# Fitting an antibody to a TSR2 homolog

The target is the pre-rRNA-processing protein TSR2 homolog from Strongyloidea, possibly a single domain of it. The site is a largely helical surface where aromatic side chains sit among acidic ones, bordered by a glycine-rich loop and an asparagine in another loop. The binder is an antibody Fv.

Target sequence: MASETVYPQEWKQVVDRVIVSWSGYQLGVDFSSGGPETLAKDEWFKEVVAEYIFTARGLKAEDLEDWLNNVLYTEFNLILEDDSVYPTAVFFLEALGYV

Starting antibody: VH: DVQLQESGPSLVKPSQTLSLTCSVTGDSVSSGQWSWIRKFPGNRLEYMGYVNNIGSTGYNPSLKSRISITRDTSKNQYYLDLNSVTTEDTATYYCANQSGSYWGQGTLVTVSA VL: DIVLTQSPATLSVTPGNSVSLSCRASQSVKHNVHWYQQKSHESPRLLIKFTRFRASGIPSRFSGSGSGTDFTLSINSVETEDFGMYFCQQIDKKPPTFGGGTKLEIK

The two are predicted to dock like this:
Amino acid sequence: MASETVYPQEWKQVVDRVIVSWSGYQLGVDFSSGGPETLAKDEWFKEVVAEYIFTARGLKAEDLEDWLNNVLYTEFNLILEDDSVYPTAVFFLEALGYV
Amino acid sequence: DVQLQESGPSLVKPSQTLSLTCSVTGDSVSSGQWSWIRKFPGNRLEYMGYVNNIGSTGYNPSLKSRISITRDTSKNQYYLDLNSVTTEDTATYYCANQSGSYWGQGTLVTVSA
Amino acid sequence: DIVLTQSPATLSVTPGNSVSLSCRASQSVKHNVHWYQQKSHESPRLLIKFTRFRASGIPSRFSGSGSGTDFTLSINSVETEDFGMYFCQQIDKKPPTFGGGTKLEIK
Repeated sequence: MASETVYPQEWKQVVDRVIVSWSGYQLGVDFSSGGPETLAKDEWFKEVVAEYIFTARGLKAEDLEDWLNNVLYTEFNLILEDDSVYPTAVFFLEALGYV
Repeated sequence: DVQLQESGPSLVKPSQTLSLTCSVTGDSVSSGQWSWIRKFPGNRLEYMGYVNNIGSTGYNPSLKSRISITRDTSKNQYYLDLNSVTTEDTATYYCANQSGSYWGQGTLVTVSA
Repeated sequence: DIVLTQSPATLSVTPGNSVSLSCRASQSVKHNVHWYQQKSHESPRLLIKFTRFRASGIPSRFSGSGSGTDFTLSINSVETEDFGMYFCQQIDKKPPTFGGGTKLEIK
């Protein structure tokens, strides 16, 4: 199955707005924490978050938090110590309910 | 272009320290996480450890008493030291970034008397 | 350590046909599996991140699926440049561990 067809554009717009508003994450992007490909990784991250959340049935906030931390660490060399990952995960899951 | 290249001896005697250098171009060693991985004869891969952007390290517990990973940000290099080697440490050693997107070409190190 | 078991050890295929390579974990690693290709005398090449997301520059004929303990790399319409070794890696639990590999060879 092609991944491009699994979520509506409305959901992608919500995900983009949340990530753009995520100050700890955006600071990492601004400092190129993912290396020379950080901007490409930022676009990839938005797509992957949208797909993962939309397709993962029964996803709990703690599971999404763990997944987000793993991606941020692995791809962006980021450990966000401002405690923002869990509230962001909760917000994504609540927002999904309105799509 | 990010490029990594390993350098160091190809032959090390038992009980000695294996020391390797990874030279990084196209990215800064101070801005990411950098790893060492080795491949044994028979195609078994082992993650050895990393050094991160603030100089903190994490090591595979199987190696923790023998391994040290360090960096020199002015030379844009990071290093592997593996102490007290035996013939079981014969492997191809790779440096790689943490995401696995960039690898060096690998260097075969043989441990033999 | 989490053990990853890859099967089959060797897979023979005629170019143009499709194949599936299996990776099984000794305990759940959720969606935290990467796939690498390694050809003779080359370094590993990252193909798939986090179970199903292709790395930059990887052709769409490569895809990944699975979760928990069972993971699959699929190659649709195998090309001659695809022959070589394939490794799965889990990054859920420390230390990261690799499977023993599957050799993809021409039939």

Residues are numbered sequentially along each chain, not by an antibody scheme. All structures and binding changes here come from computer predictions, with no lab measurement behind them.

At the start, the light chain lies across the target's helices, touching W44, V48, E51 and N70, while the heavy chain reaches target P36, E37, Y73 and N77. Each mutant is built from the best design so far, called the reference, and compared with it.

## The helical face and heavy-chain CDR-H1

Q: What does light-chain R52W do in CDR-L2?

A: Predicted affinity falls sharply. The arginine rests against target E51, forms a salt bridge with it and hydrogen bonds to target T55. Tryptophan is rigid, bulky and uncharged, so it may fit this polar spot poorly. The mutant cannot be placed reliably on the target, which leaves its contacts unknown.

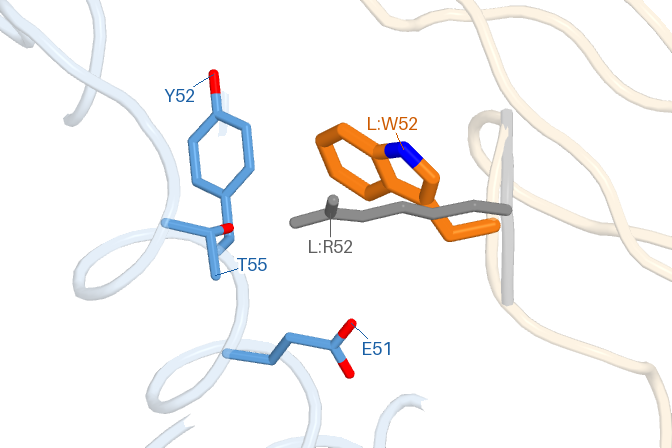
Light-chain R52W is laid onto the reference pose, with the old side chain gray, the new one orange and target E51, Y52 and T55 blue. Dashes in these pictures mark polar contacts in a single prediction; the text goes by what most predictions agree on, which may be fewer bonds.

Q: How do heavy-chain D27G and S31P fare together in CDR-H1?

A: The pair scores far below the reference. Heavy-chain D27 lies against target P36, and heavy-chain S31 grazes target S33 and N77. The mutant yields no dependable complex. Glycine removes a side chain and proline constrains the backbone, so either edit could be upsetting the loop.

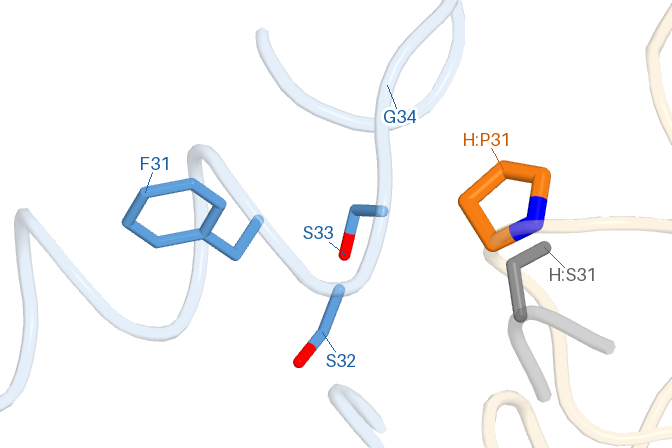
Heavy-chain S31P is shown beside target F31, S32, S33 and G34.

Q: What about heavy-chain G32N, in the same loop?

A: Predicted affinity holds about steady, and the edit is not kept. Glycine only brushes target N77, whereas asparagine hydrogen bonds to it. Meanwhile, heavy-chain Q33 loses its packing against target Y73, so gain and loss may cancel.

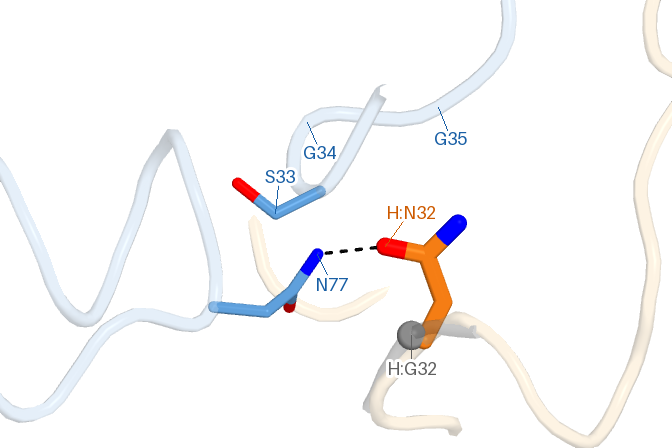
Heavy-chain G32N appears with target S33, G34, G35 and N77.

Q: How does heavy-chain G32R compare?

A: It scores far below the reference. In place of glycine's faint contact with target N77, there is no trustworthy bound arrangement to inspect. A long, charged side chain may be hard to accommodate so close to the target's glycine-rich loop.

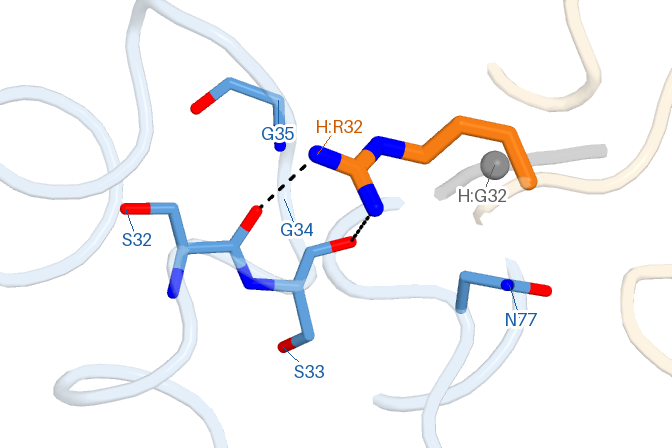
Heavy-chain G32R is drawn with target S32, S33, G34, G35 and N77.

Q: And heavy-chain G32Q?

A: Predicted affinity rises, and this mutant becomes the reference. Glutamine settles against both target G35 and N77, where glycine hardly reaches the latter. Longer than asparagine, yet shorter than arginine and neutral, it plausibly fills the gap without crowding it.

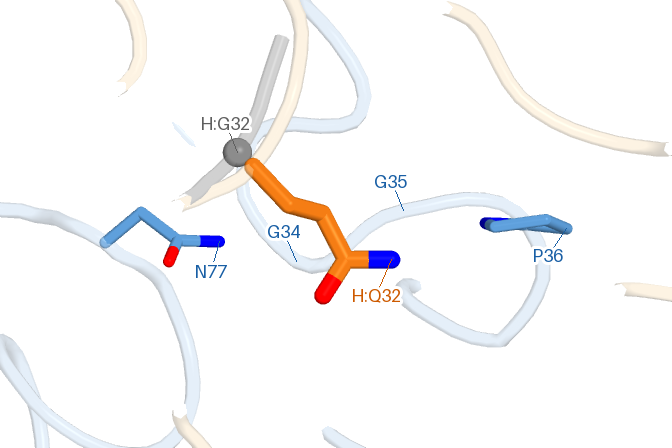
Heavy-chain G32Q is shown among target G34, G35, P36 and N77.

## Around target N70 to N77

Q: What follows from heavy-chain Y50F in CDR-H2 plus light-chain D92E in CDR-L3?

A: The mutant scores below the reference. Heavy-chain position 50 skims target Y73 with or without its hydroxyl. Light-chain D92 sits near the similarly charged target D66, while glutamate just grazes target N70. Easing a repulsion would be expected to help, so the contacts do not explain the drop, and neither edit can be singled out.

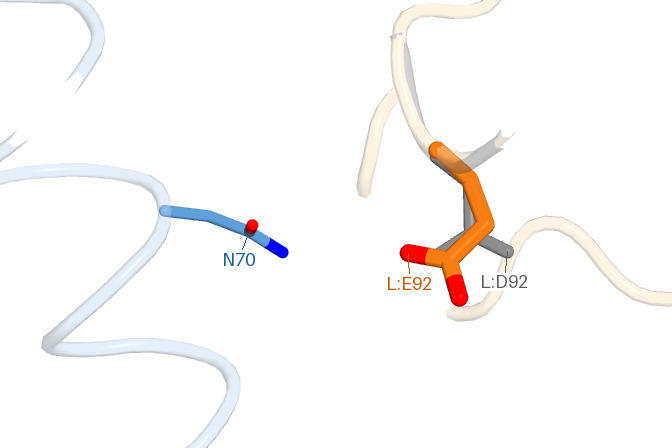
Light-chain D92E appears next to target N70.

Q: What happens with heavy-chain N53Q in CDR-H2?

A: It scores above the reference and is carried forward alongside heavy-chain G32Q. Asparagine scarcely reaches target N77, but glutamine lies against it and hydrogen bonds to its backbone. The extra methylene seems to bring the same amide group within bonding range.

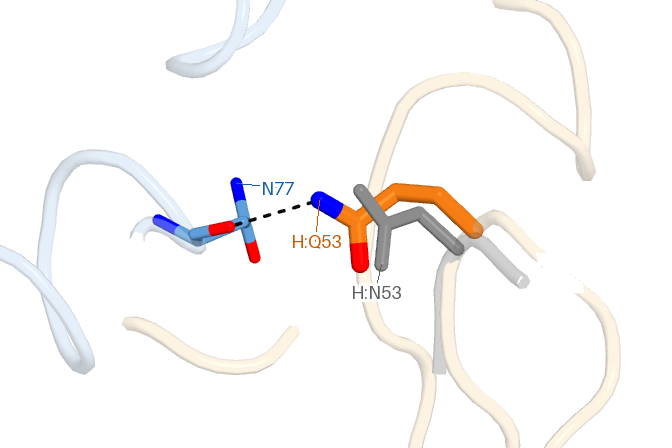
Heavy-chain N53Q is drawn with target N77.

Q: Where does heavy-chain Q98L, in CDR-H3, land?

A: Far below the reference. Both glutamine and leucine press against target Y73 and T74. Elsewhere, light-chain F50 loses its contact with target T74, while heavy-chain Q32 and Q33 gain packing against target N77, and Q33 bonds to the backbone of target Y73. These mixed shifts do not account for so large a fall, though the position may need a polar group.

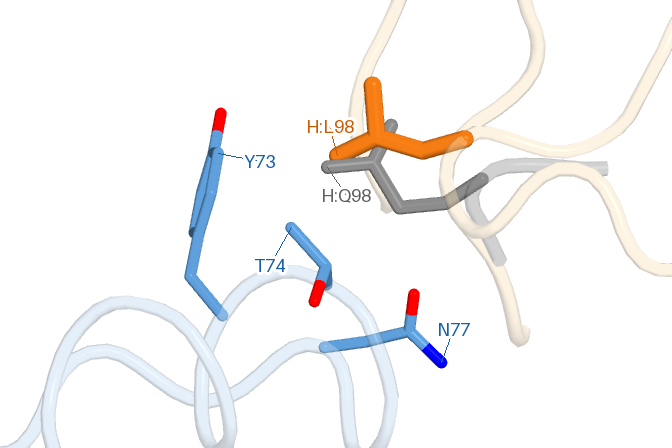
Heavy-chain Q98L is shown with target Y73, T74 and N77.

Q: What does heavy-chain Q32G do now that position 53 holds glutamine?

A: Predicted affinity falls steeply. The glutamine's packing against target G35 disappears, leaving glycine's faint touch on target N77. Heavy-chain Q33 rearranges its bonds to target Y73 and N77, and heavy-chain Q98 stops packing against target Y73 and T74. This reversal suggests that Q32 also helps position neighbouring side chains.

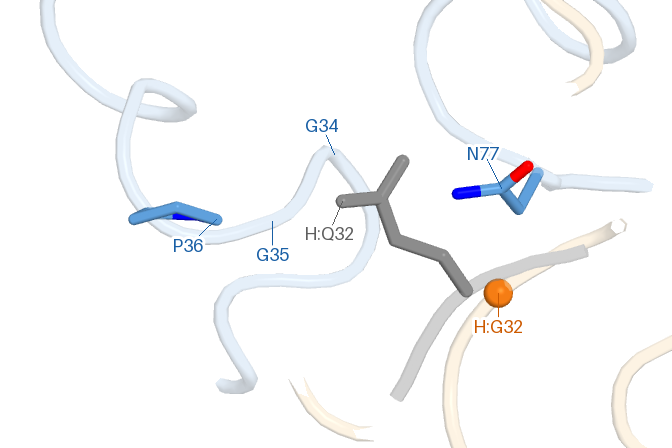
Heavy-chain Q32G appears with target G34, G35, P36 and N77.

Q: How does CDR-H3 respond to heavy-chain S99K?

A: The mutant scores far below the reference. Serine nestles against target E75, so lysine might look like a natural salt-bridge partner, but no convincing complex emerges. The likely problem is space: a complementary charge is of little use if its side chain cannot fit.

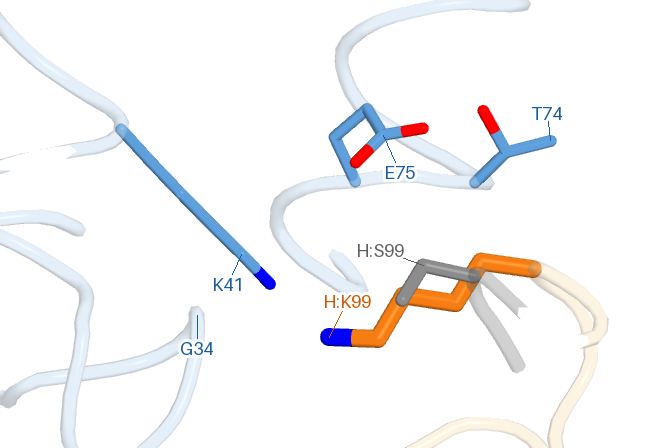
Heavy-chain S99K is drawn among target G34, K41, T74 and E75.

## The light chain near target V48 and Y52

Q: What is the effect of light-chain H31V in CDR-L1?

A: Predicted affinity is essentially unchanged, and the reference stays. Histidine both leans on target Y52 and hydrogen bonds to it, whereas valine only brushes target Y52 and W67. The histidine's contacts apparently add little, perhaps because water offers comparable hydrogen bonds.

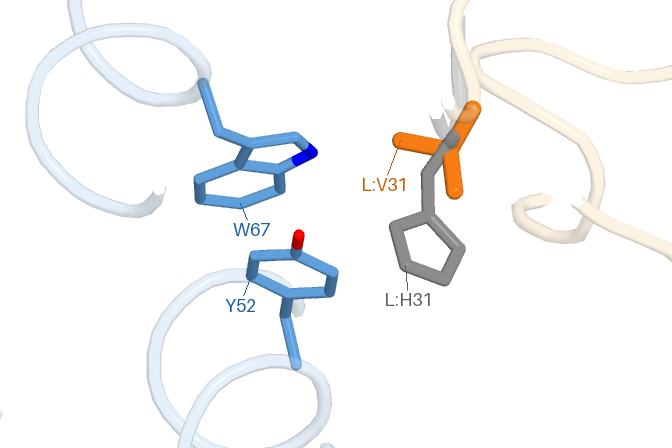
Light-chain H31V is shown beside target Y52 and W67.

Q: What about light-chain F53I in CDR-L2?

A: Here predicted affinity falls a long way. Phenylalanine lies against target V48 and E51, and with isoleucine the antibody's placement becomes uncertain. Both residues are hydrophobic, but a smaller, branched chain probably cannot cover the surface as a flat ring does.

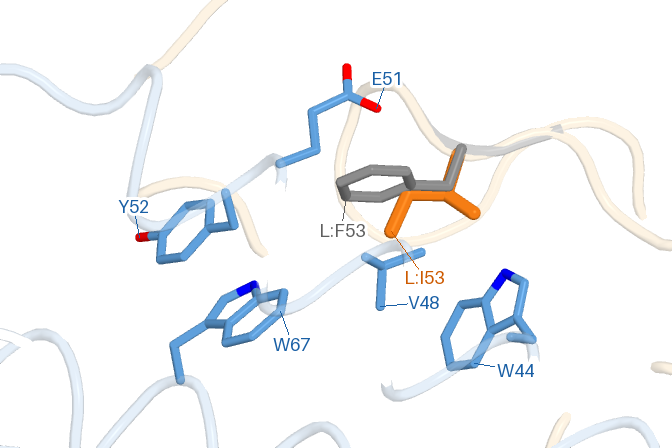
Light-chain F53I is overlaid on the reference pose with target W44, V48, E51, Y52 and W67.

## The heavy chain near target N77 and K41

Q: How does heavy-chain Q53I fare?

A: It lands far below the reference. Glutamine touches target N77 and bonds to its backbone, a bond that isoleucine's side chain cannot make. That loss is a plausible contributor, although the mutant's modelled complex is too uncertain to confirm it.

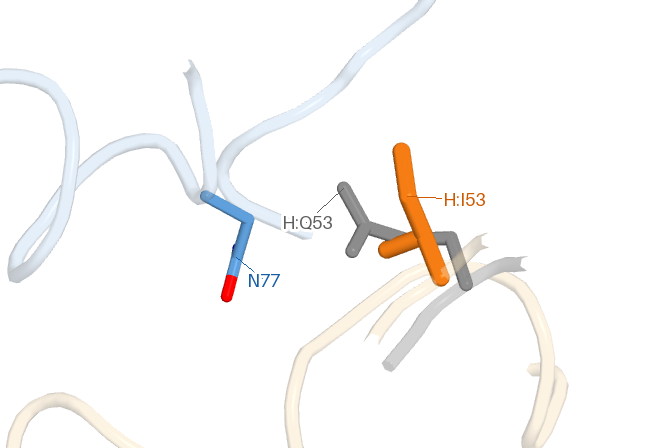
Heavy-chain Q53I is laid onto the reference pose beside target N77.

Q: What does heavy-chain S101D do in CDR-H3?

A: Predicted affinity rises, and the edit joins the reference. Serine has no consistent partner, while aspartate forms a salt bridge with target K41. It also comes near the negative target E75, but the attraction appears to outweigh that cost. Even a mostly acidic site can offer a useful positive charge.

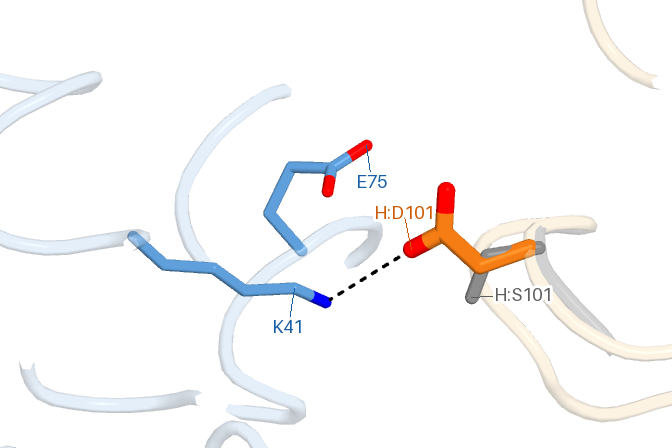
Heavy-chain S101D appears with target K41 and E75.

## CDR-L2 and CDR-H2

Q: What comes of adding a hydroxyl with light-chain F53Y?

A: Predicted affinity falls sharply. Phenylalanine contacts target W44, V48 and E51 in this reference, and tyrosine keeps W44 and V48 but loses E51. Heavy-chain Q98 also loses a hydrogen bond to target Y73, and heavy-chain D101 ends up near the like charge of target E37. Accommodating the hydroxyl may shift the whole antibody.

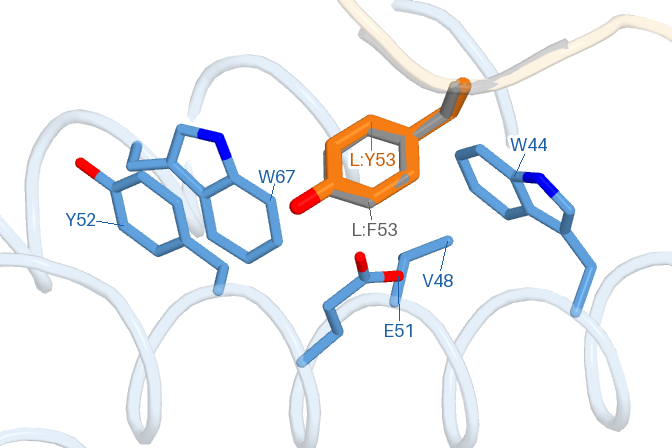
Light-chain F53Y is drawn with target W44, V48, E51, Y52 and W67.

Q: Where does heavy-chain Q53S rank?

A: It scores below the reference. Glutamine's hydrogen bond to the backbone of target N77 vanishes, and serine finds no lasting contact. The bond from heavy-chain Q98 to target Y73 goes too. Serine is polar but, like asparagine, seems too short for this position.

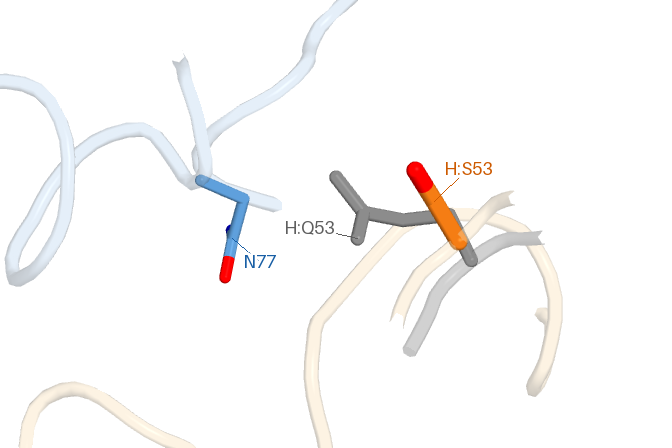
Heavy-chain Q53S is shown near target N77.

Q: What happens when heavy-chain I54Y is paired with light-chain R52Q?

A: The pair scores above the reference, and both edits are kept. Heavy-chain position 54, in CDR-H2, has no stable target contact before or after. At light-chain position 52, a hydrogen bond to target E51 replaces arginine's salt bridge and packing with E51 and its bond to target T55. The contacts do not explain the gain, and neither edit is tested alone. Still, the salt bridge is dispensable in this setting, which suggests that tryptophan's trouble involves more than lost charge.

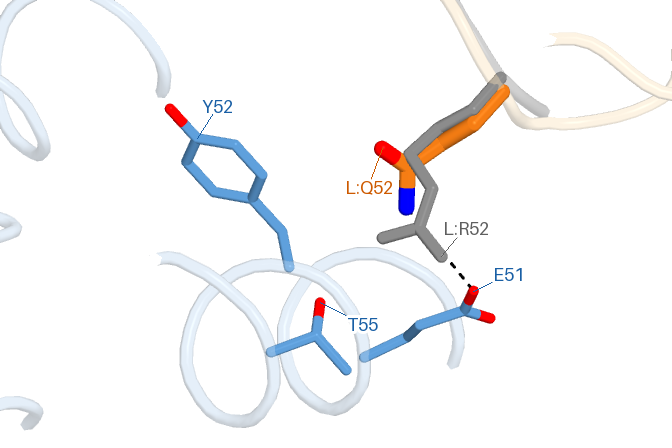
Light-chain R52Q appears with target E51, Y52 and T55.

## The interface as a whole

That mutant is the best design overall. It carries heavy-chain G32Q, N53Q, I54Y and S101D with light-chain R52Q, scores far above the starting antibody and has a confidently predicted interface.

Final antibody: VH: DVQLQESGPSLVKPSQTLSLTCSVTGDSVSSQQWSWIRKFPGNRLEYMGYVNQYGSTGYNPSLKSRISITRDTSKNQYYLDLNSVTTEDTATYYCANQSGDYWGQGTLVTVSA VL: DIVLTQSPATLSVTPGNSVSLSCRASQSVKHNVHWYQQKSHESPRLLIKFTQFRASGIPSRFSGSGSGTDFTLSINSVETEDFGMYFCQQIDKKPPTFGGGTKLEIK

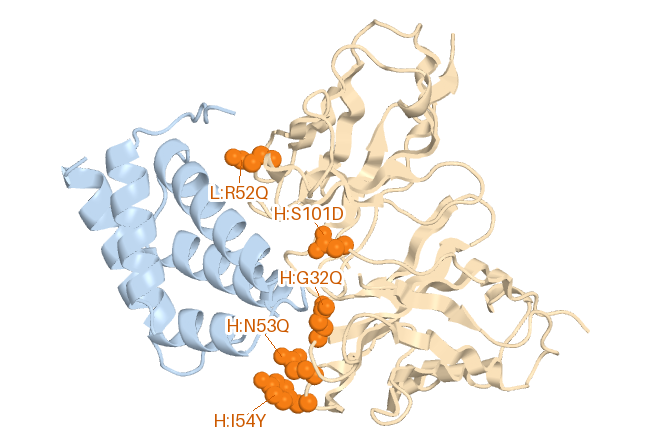
The whole final complex shows the target in pale blue and the antibody in pale orange, with side chains that differ from the start as orange spheres.

On the target's helices, the predictions favor aromatic packing bordered by polar partners. Light-chain F50 covers target W44, V71 and T74, and light-chain F53 covers target V48, E51 and Y52. Around them, light-chain K30 and K49 pair with target D66 and E75, and light-chain N32 bonds to target N70. Of these, only F53 is tested by edits, and phenylalanine is strongly preferred to isoleucine or tyrosine. Light-chain position 52 appears to suit a flexible hydrogen-bond donor facing target E51, while light-chain position 31 is more forgiving.

On the heavy chain, the predictions favor neutral amides with enough reach: Q32 against target G35 and N77, Q53 at the backbone of target N77, and Q98 against target Y73 and T74. They also favor a small residue at position 99 and an aspartate at 101 facing target K41.

The predictions argue against long positive side chains at heavy-chain 32 and 99, hydrophobic replacements at heavy-chain 53 and 98, and shortening the glutamines at heavy-chain 32 and 53. Tryptophan at light-chain 52 and the combined glycine and proline edits in CDR-H1 are also disfavored. Across this site, side-chain length and shape appear to matter at least as much as matching charge.